A binder for this site had to solve two chemical problems at once: covering exposed hydrocarbon and aromatic surface, and finding partners for the acidic and basic groups scattered among it. Burying a greasy patch generally pays, whereas taking a charge out of water costs energy unless something suitable meets it. The target was UDP-N-acetylmuramoylalanyl-D-glutamate--2,6-diaminopimelate ligase from Alphaproteobacteria, an enzyme of cell wall synthesis.

The target sequence, possibly a single domain: MERAVVLPNGASAYVDYAHTPDALARLLASLRPHARGKLVVVFGAGGDRDRGKRPLMAQEAARGADVAIITDDNPRTENAAAIRAEVRTGAPDALEIGGRRQAIAEALSMLGPDDVLVVAGKGHEQGQIIGTEVHPFDDAAVLRELAGAQTSATSKQANPA

The starting design, a 63-residue minibinder: SNMSRSMRLYDEYIRKAFRANVRADAKLARLSKSDKRARRRVEAELDRELRRIDADYDRKMAQ

Computed backbone of the complex, before any changes:
Amino acid sequence: MERAVVLPNGASAYVDYAHTPDALARLLASLRPHARGKLVVVFGAGGDRDRGKRPLMAQEAARGADVAIITDDNPRTENAAAIRAEVRTGAPDALEIGGRRQAIAEALSMLGPDDVLVVAGKGHEQGQIIGTEVHPFDDAAVLRELAGAQTSATSKQANPA
Amino acid sequence: SNMSRSMRLYDEYIRKAFRANVRADAKLARLSKSDKRARRRVEAELDRELRRIDADYDRKMAQ
Repeated sequence: MERAVVLPNGASAYVDYAHTPDALARLLASLRPHARGKLVVVFGAGGDRDRGKRPLMAQEAARGADVAIITDDNPRTENAAAIRAEVRTGAPDALEIGGRRQAIAEALSMLGPDDVLVVAGKGHEQGQIIGTEVHPFDDAAVLRELAGAQTSATSKQANPA
Repeated sequence: SNMSRSMRLYDEYIRKAFRANVRADAKLARLSKSDKRARRRVEAELDRELRRIDADYDRKMAQ
């Protein structure tokens, strides 16, 4: 796991490679002692892969985290919403946000000072596979960008003309 | 950093899993997409390797 950013309020956000039920369970168990507040996980399942494990991934996420957000990983040739629906059968109360950037933004917006976020599934991957195309996407870069935008917006508001 | 033992064991586990997947992806990239037998063989090898990595992690966590 890699700590991608520490928010101004002290919350920490991580990225990790975990993309199986057992890996998610182990990831969340290792992070839990370091989250004095909420532990939030953003995750998704890949298309054309591991279909039978989709509900189990959600079950482990809901068991190990206080908030689970189901989003897209690499949908590949499958319908992204259908993948998320299969994942959600294991955690019906989880949040579901299809756009991965939007899911990360929502997760960041809910973090208090003692909270921990982990964005799981991609680790250091720099792409998202949609159909046959690879779109640039780096979880850590998105986290740093969105956290920096919050800092810039706060500074702008606190510094009236 | 002052990572806990469980975090260090998790990081060891996930790095091994990542590298196993990278090696399998490299093998698959050299294969024709239509060569289903060879692709299944690479996937079976990866599955066996990941099971060994899982067992090693469980053993170390039990210590």

Every structure and outcome here came from a prediction model, so the effects on binding are plausible estimates that were never measured.

The binder's first helix lay against the target's Met1, its Asp16 to Ala18 stretch and the helical segment from Ala23 to His34. The second helix approached the target's Asp22 and Arg26. Each step was made on the best design so far, the current lead, and compared with it.

Step 1 combined M7E and Y10L in the first helix. The binder's Met7 had rested on the target's Met1, Ser30 and His34, while Tyr10 had touched Met1, Asp16, Arg26, Leu27 and Ser30 and hydrogen-bonded to Asp16. Predicted affinity fell sharply, and no reliable pose emerged. Either a charge in place of a greasy side chain or the loss of the tyrosine could have been responsible.

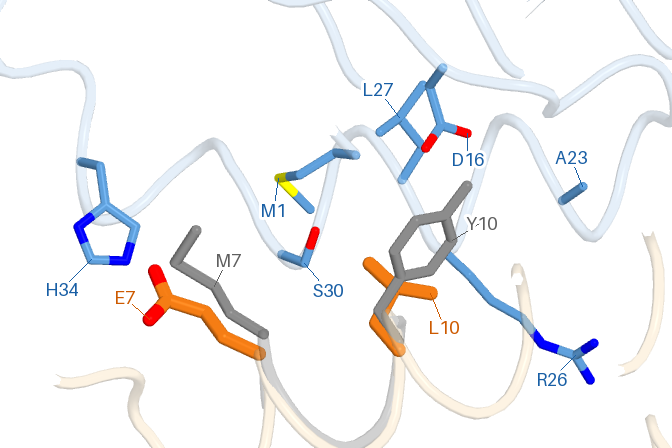
M7E and Y10L overlaid on the earlier pose near target Met1, Asp16 and His34, with old side chains gray, new ones orange and target residues blue. The close-ups each come from a single predicted structure, whose polar contacts are dashed; the description keeps to bonds found in a majority of the models.

Step 2 made four replacements: Y10N, D11I, I14K and Y57E. Besides Tyr10, these removed Asp11, which bonded to the target's Met1 backbone, Ile14, which lay on its Tyr17 and Ala18, and Tyr57, which leaned on its Arg26. The variant scored far below the lead and could not be placed with confidence. Three packing residues had become polar together, so no single cause could be identified.

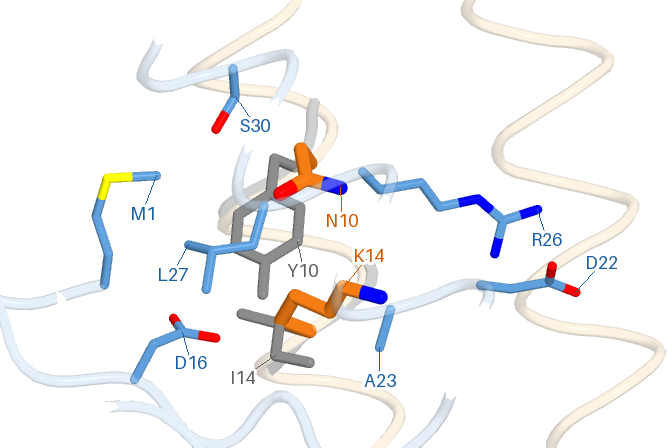
Y10N and I14K overlaid on the earlier pose, with target Asp16, Arg26 and Leu27.

Step 3 introduced D54K and Y57Q in the second helix. Both old residues had touched the target's Arg26, with Asp54 forming a salt bridge to it while also sitting near the like-charged Asp22. The pair was predicted to destabilize the complex greatly, leaving the pose uncertain. Lysine might have suited Asp22, but it probably repelled Arg26 just as that residue lost its aromatic cover.

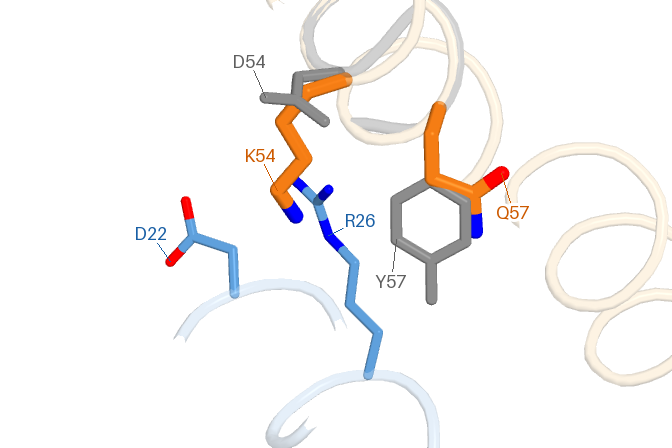
D54K and Y57Q overlaid on the earlier pose, with target Asp22 and Arg26.

Step 4 paired Y10F with A17L. The binder's Tyr10 had offered its hydroxyl to the target's Asp16, and Ala17 had only grazed the target's Tyr17. This design came out far behind in the prediction, without a dependable pose. Phenylalanine kept the ring but could not make the hydrogen bond, a plausible cause, although crowding by leucine was also possible.

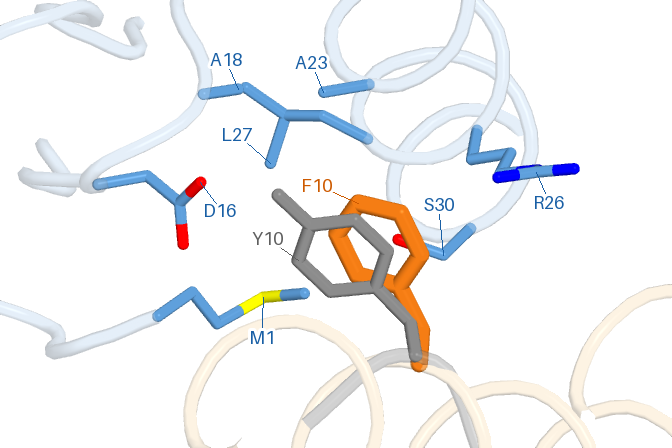
Y10F overlaid on the earlier pose, with target Asp16, Arg26 and Leu27.

Step 5 tried M7L and F18V, altering the residue on the target's Met1, Ser30 and His34 and the ring against its Tyr17. The result was inferior by the score. Both new side chains kept the same partners, so the contacts did not explain the decline, though the small valine may have covered Tyr17 less fully.

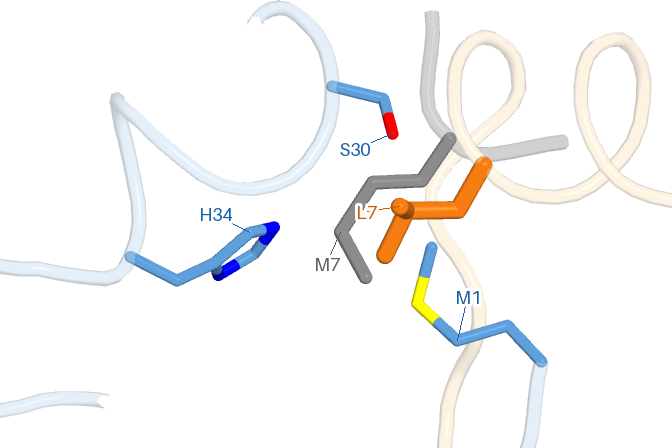
M7L beside target Met1, Ser30 and His34.

Step 6 joined M7F, at that same patch, to N21S, where the binder's Asn21 had touched and hydrogen-bonded to the target's Tyr17. Predicted affinity rose, and this became the current lead. Phe7 lay against Met1 and His34, and Ser21 bonded to the target's His19. Elsewhere the binder's Met3 reached the target's His34, Phe18 reached Glu125, and Asp25 paired with Arg49. In exchange, Tyr10 left Ser30, and the target's Arg26 lost its hydrogen bond with Tyr13 and its salt bridge with Asp54. The binder seemed to have settled differently, and neither replacement could take sole credit.

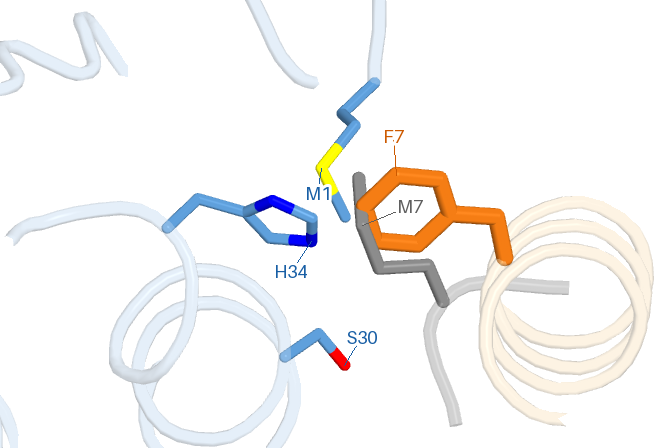
M7F beside target Met1, Ser30 and His34.

Step 7 brought Y13I, I14Y, D25Q and K33Y. In the lead, Tyr13 had covered the target's Ala23 and Arg26, Ile14 had met Tyr17 and Ala18, Asp25 had paired with Arg49 and Arg76, and the loop residue Lys33 had bound Asp48 and Thr77. The variant scored far lower, with no trustworthy pose. Swapping large and small side chains while removing salt bridges may have disturbed both shape and charge matching.

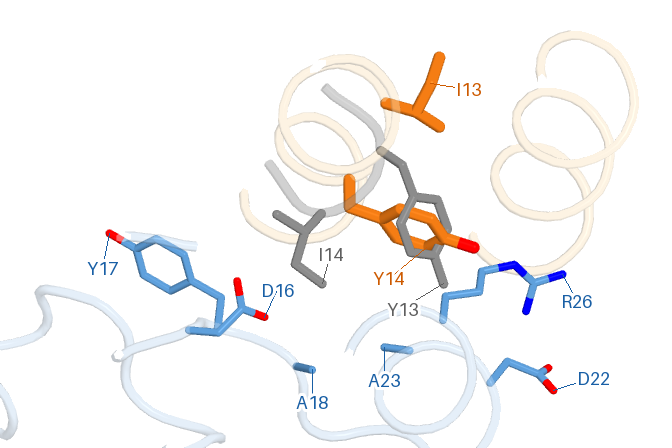
Y13I and I14Y overlaid on the earlier pose, with target Tyr17, Ala18, Ala23 and Arg26.

Step 8 tested F18M and D47Y. The binder's Phe18 had touched the target's Tyr17 and Glu125, while Asp47 had sat between an attraction to Lys53 and a repulsion from Asp50. Predicted affinity was essentially unchanged, and the lead stayed. Met18 retained only Tyr17, and Tyr47 rested against Asp50 with a hydrogen bond, so gains and losses perhaps cancelled.

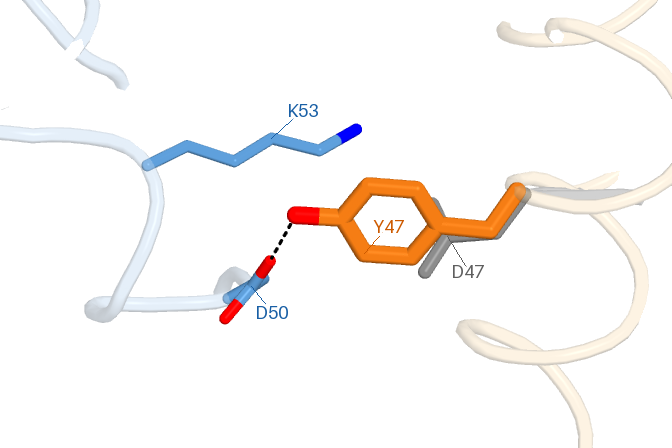
D47Y beside target Asp50 and Lys53.

Step 9 was the single replacement D54N. By then the binder's Asp54 touched the target's Arg26 without a salt bridge, yet still lay near Asp22. The change was predicted to stabilize the complex and was carried forward. Asn54 kept the Arg26 contact and now touched and hydrogen-bonded to Asp22. An amide of nearly the same size had apparently turned a repulsion into an attraction, without putting a positive charge beside the arginine as lysine would.

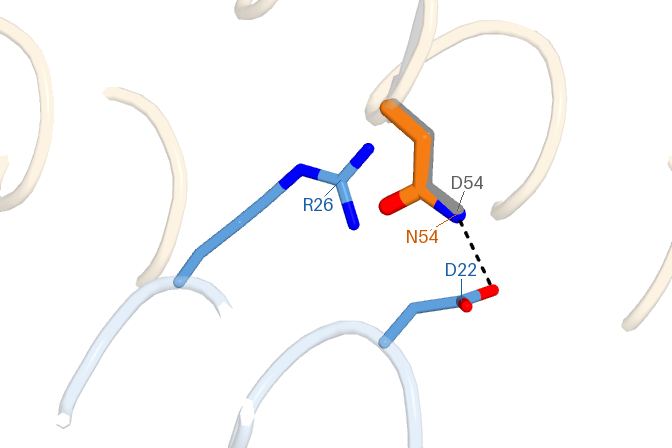
D54N beside target Asp22 and Arg26.

Step 10 made the same chemical change with D47N, at the aspartate near the target's Asp50 and salt-bridged to its Lys53. The variant scored level with the lead and was not kept. Asn47 hydrogen-bonded to Lys53. Unlike Asp54, this acid still had a charged partner, so neutralizing it probably gave up about as much as it saved.

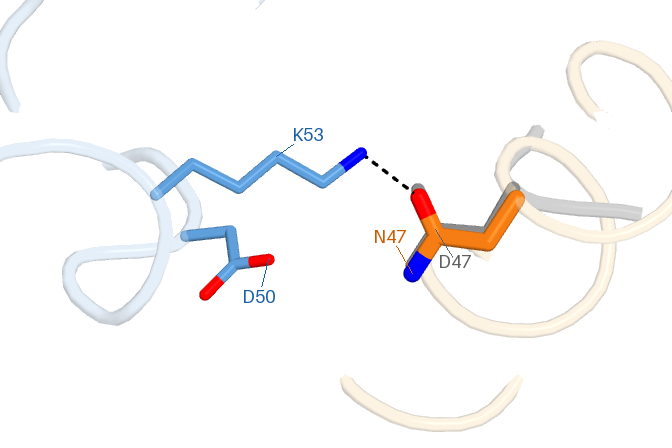
D47N beside target Asp50 and Lys53.

Step 11 examined E43L in the second helix, where Glu43 had lain against the target's Asp50 and bonded to its backbone. Predicted affinity fell. Leu43 found no lasting contact, and the binder's Arg39 also lost its hydrogen bond to the target's Asp48 backbone. Leucine seemed to loosen the hold on this loop while supplying nothing in return.

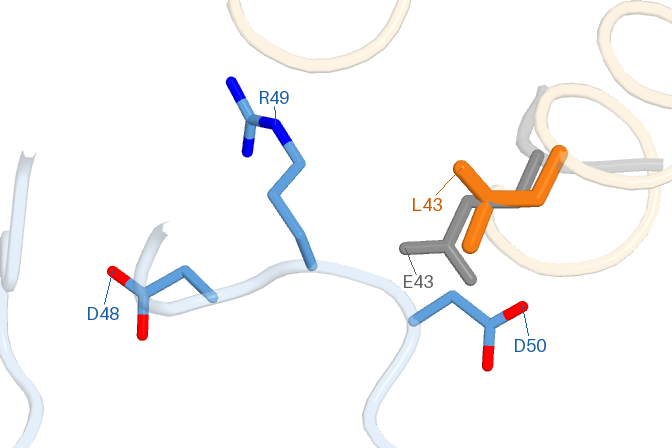
E43L beside target Asp48, Arg49 and Asp50.

Step 12 made Y10I alone, removing the ring that touched the target's Met1, Asp16, Arg26 and Leu27 and the hydroxyl bonded to Asp16. The design was far inferior by the score. Ile10 met Arg26, Leu27 and Ser30 but reached neither Met1 nor Asp16, and the binder's Ile14 picked up Asp16 and Leu27. This isolated the importance of Tyr10: nonpolar packing apparently could not replace a long aromatic side chain with a donor at its tip.

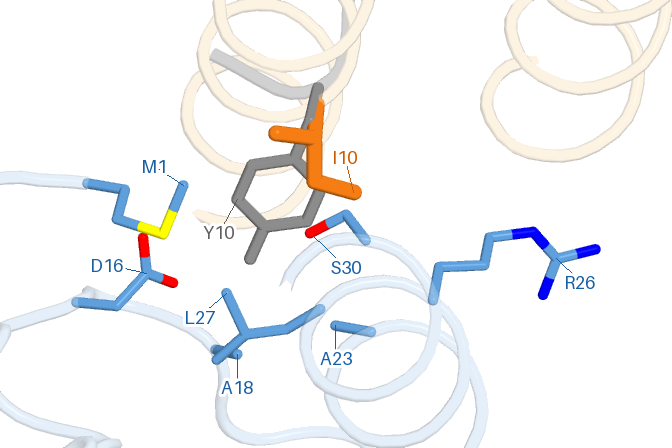
Y10I among target Met1, Asp16, Arg26, Leu27 and Ser30.

Step 13 turned to the binder's loop with K33H. Lys33 had formed a salt bridge with the target's Asp48 and a hydrogen bond with Thr77. The prediction put the variant neither ahead nor behind, so the lead stood. His33 merely rested on Asp48, suggesting that those polar bonds had been worth little, as is common near solvent.

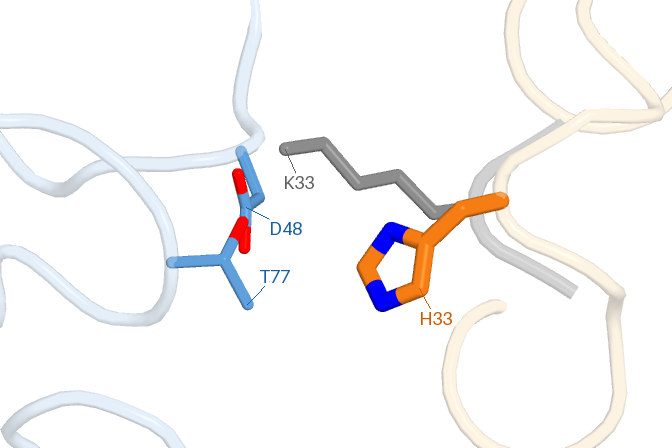
K33H beside target Asp48 and Thr77.

Step 14 combined F18Y and D58F. The binder's Phe18 had met the target's Tyr17 and Glu125, and Asp58 had been salt-bridged to Arg26. Predicted affinity dropped steeply, and no convincing pose remained. Depriving Arg26 of its counter-charge was a plausible reason, though the added hydroxyl at position 18 could not be excluded.

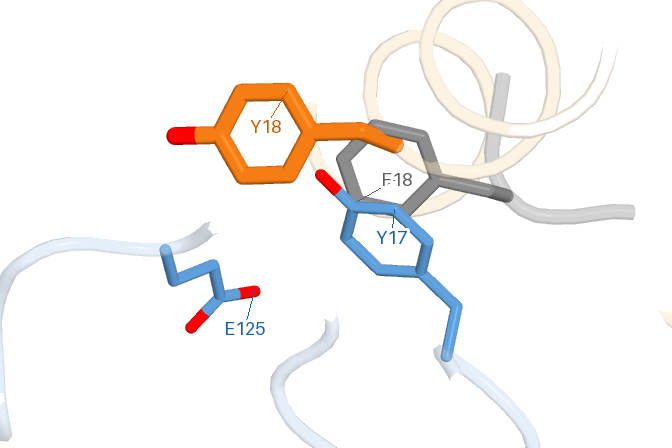
F18Y overlaid on the earlier pose, with target Tyr17 and Glu125.

Step 15 comprised S4E, F7L, F18H and K33L. Ser4 had no persistent partner, Phe7 had touched the target's Met1 and His34, Phe18 its Tyr17 and Glu125, and Lys33 its Asp48 and Thr77. The variant came out ahead in the prediction, and all four replacements entered the lead. Glu4 stayed free, Leu7 kept both partners, His18 kept Tyr17, and Leu33 lay on Asp48 and Thr77, while Ser21 lost its bond to the target's His19. These contacts offered no clear explanation for the gain, and no replacement could be singled out.

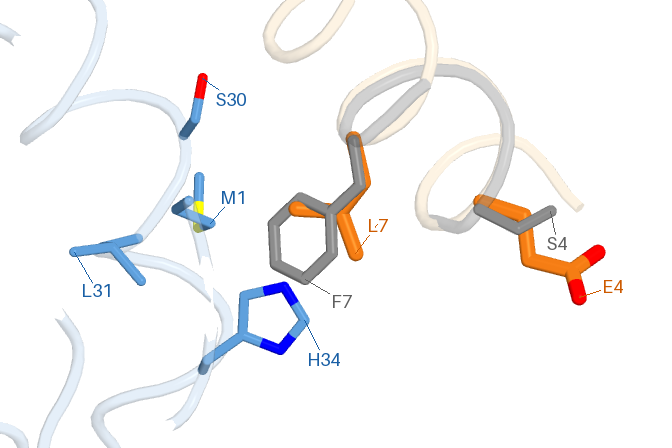
F7L and S4E, with target Met1, Ser30, Leu31 and His34.

Step 16 applied Y10Q, H18I, E43V and D58Y. The old residues had held, respectively, the target's surface around Asp16 and Leu27, its Tyr17, its Asp50 and its Arg26. The variant scored far below the lead. The binder adopted a different pose, with Ile18 on the target's Ala81 and Ala82, Val43 on Ile97, and no lasting contacts for Gln10 or Tyr58. Too little of the original interface had presumably survived to hold it in place.

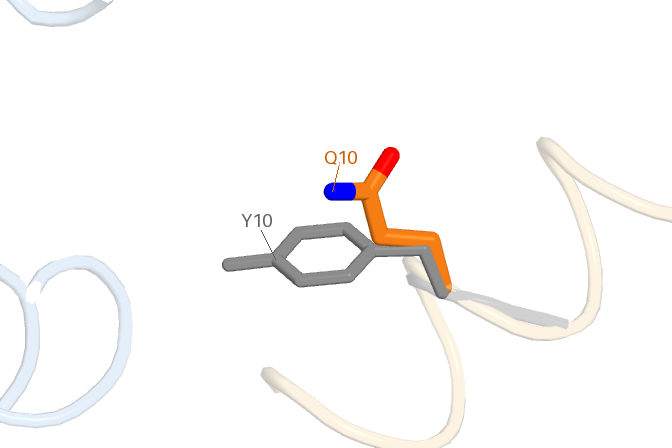
Y10Q with the old binder overlaid on the new pose, where no target residue was near enough to draw.

Step 17 made I14L, H18A, L28E and Y57L. The binder's Ile14 had lain on the target's Tyr17 and Ala18, His18 on Tyr17, Leu28 on Arg49, and Tyr57 on Arg26. The set was predicted to destabilize the complex severely and gave no credible pose. Thinner packing around Tyr17 and Arg26 may have been the cause, but the effects could not be separated.

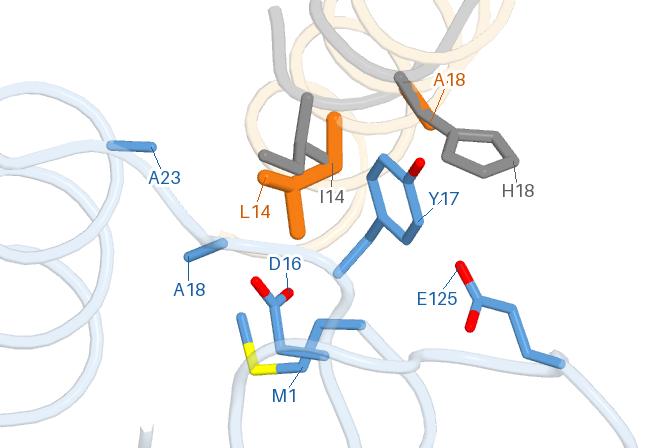
I14L and H18A overlaid on the earlier pose, with target Tyr17, Ala18 and Glu125.

Step 18 tried E43F, replacing the glutamate that touched the target's Asp50 and bonded to its backbone. Predicted affinity held steady, and the lead was retained. Phe43 lay against both Arg49 and Asp50. Its broad ring probably made up for the hydrogen bond by staying in contact with the loop, which leucine had not done.

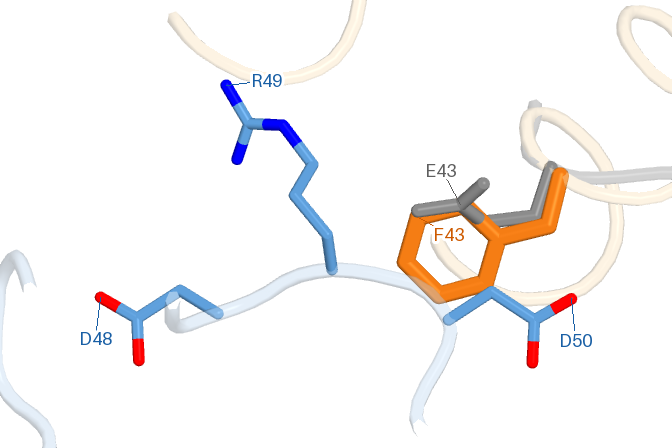
E43F beside target Asp48, Arg49 and Asp50.

Step 19 combined L7F, V22A, L33K and I53L. Leu7 had touched the target's Met1 and His34, and Leu33 its Asp48 and Thr77, whereas Val22 and Ile53 had no regular partners. The score was about the same, and the lead did not change. Phe7 kept both contacts, Lys33 regained its polar bonds, Ala22 and Leu53 stayed clear of the target, and the binder's Tyr57 gained a hydrogen bond to the target's Ser30. Positions 7 and 33 thus appeared to accept either residue.

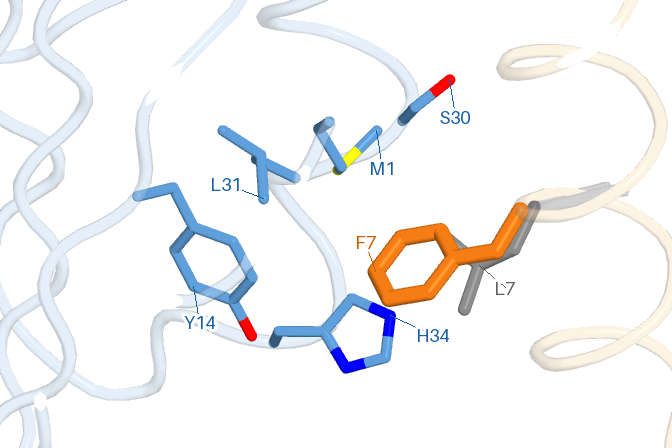
L7F among target Met1, Tyr14, Ser30, Leu31 and His34.

The best design overall came from step 15. It differed from the start by S4E, M7L, F18H, N21S, K33L and D54N, and it scored far above the start, with a confidently predicted interface.

Its sequence: SNMERSLRLYDEYIRKAHRASVRADAKLARLSLSDKRARRRVEAELDRELRRINADYDRKMAQ

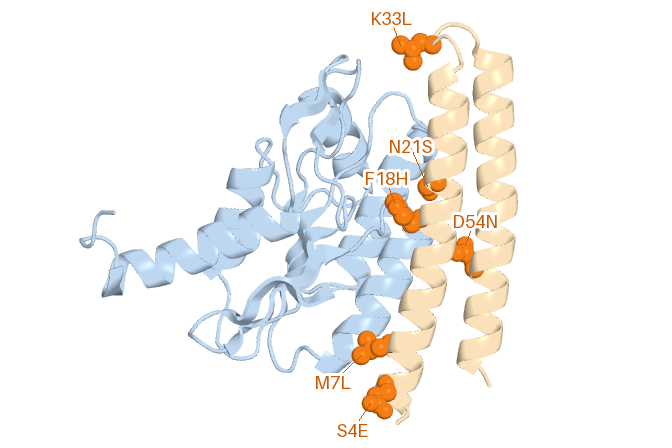
The final complex, with the target pale blue, the binder pale orange and side chains differing from the start shown as orange spheres.

Above all, the predictions favored tyrosine at binder position 10, with its ring among the target's Met1, Arg26 and Leu27 and its hydroxyl on Asp16. Every variant lacking it fell far behind, although only one changed it alone. Around it they favored leucine or phenylalanine at 7 against Met1 and His34, and a sizeable side chain such as histidine or phenylalanine at 18 against Tyr17. Asp11 on the Met1 backbone, Ile14 on Tyr17 and Ala18, and Asp25 and Leu28 at Arg49 also seemed worth keeping, but were altered only in groups.

At the target's Arg26, the preferred arrangement was cover from the binder's Tyr13 and Tyr57 and a counter-charge from Asp58, again on evidence from combined replacements. The clearest individual gain was a neutral amide at 54, able to bond to the target's Asp22. Position 43 needed a side chain that stayed against the loop around Asp50, as glutamate and phenylalanine did, while 33 and 47 were tolerant. The things to avoid, by these predictions, were losing Tyr10, leaving an unpaired acid beside Asp22, putting leucine at 43, and stripping aromatic cover or counter-charge from Arg26.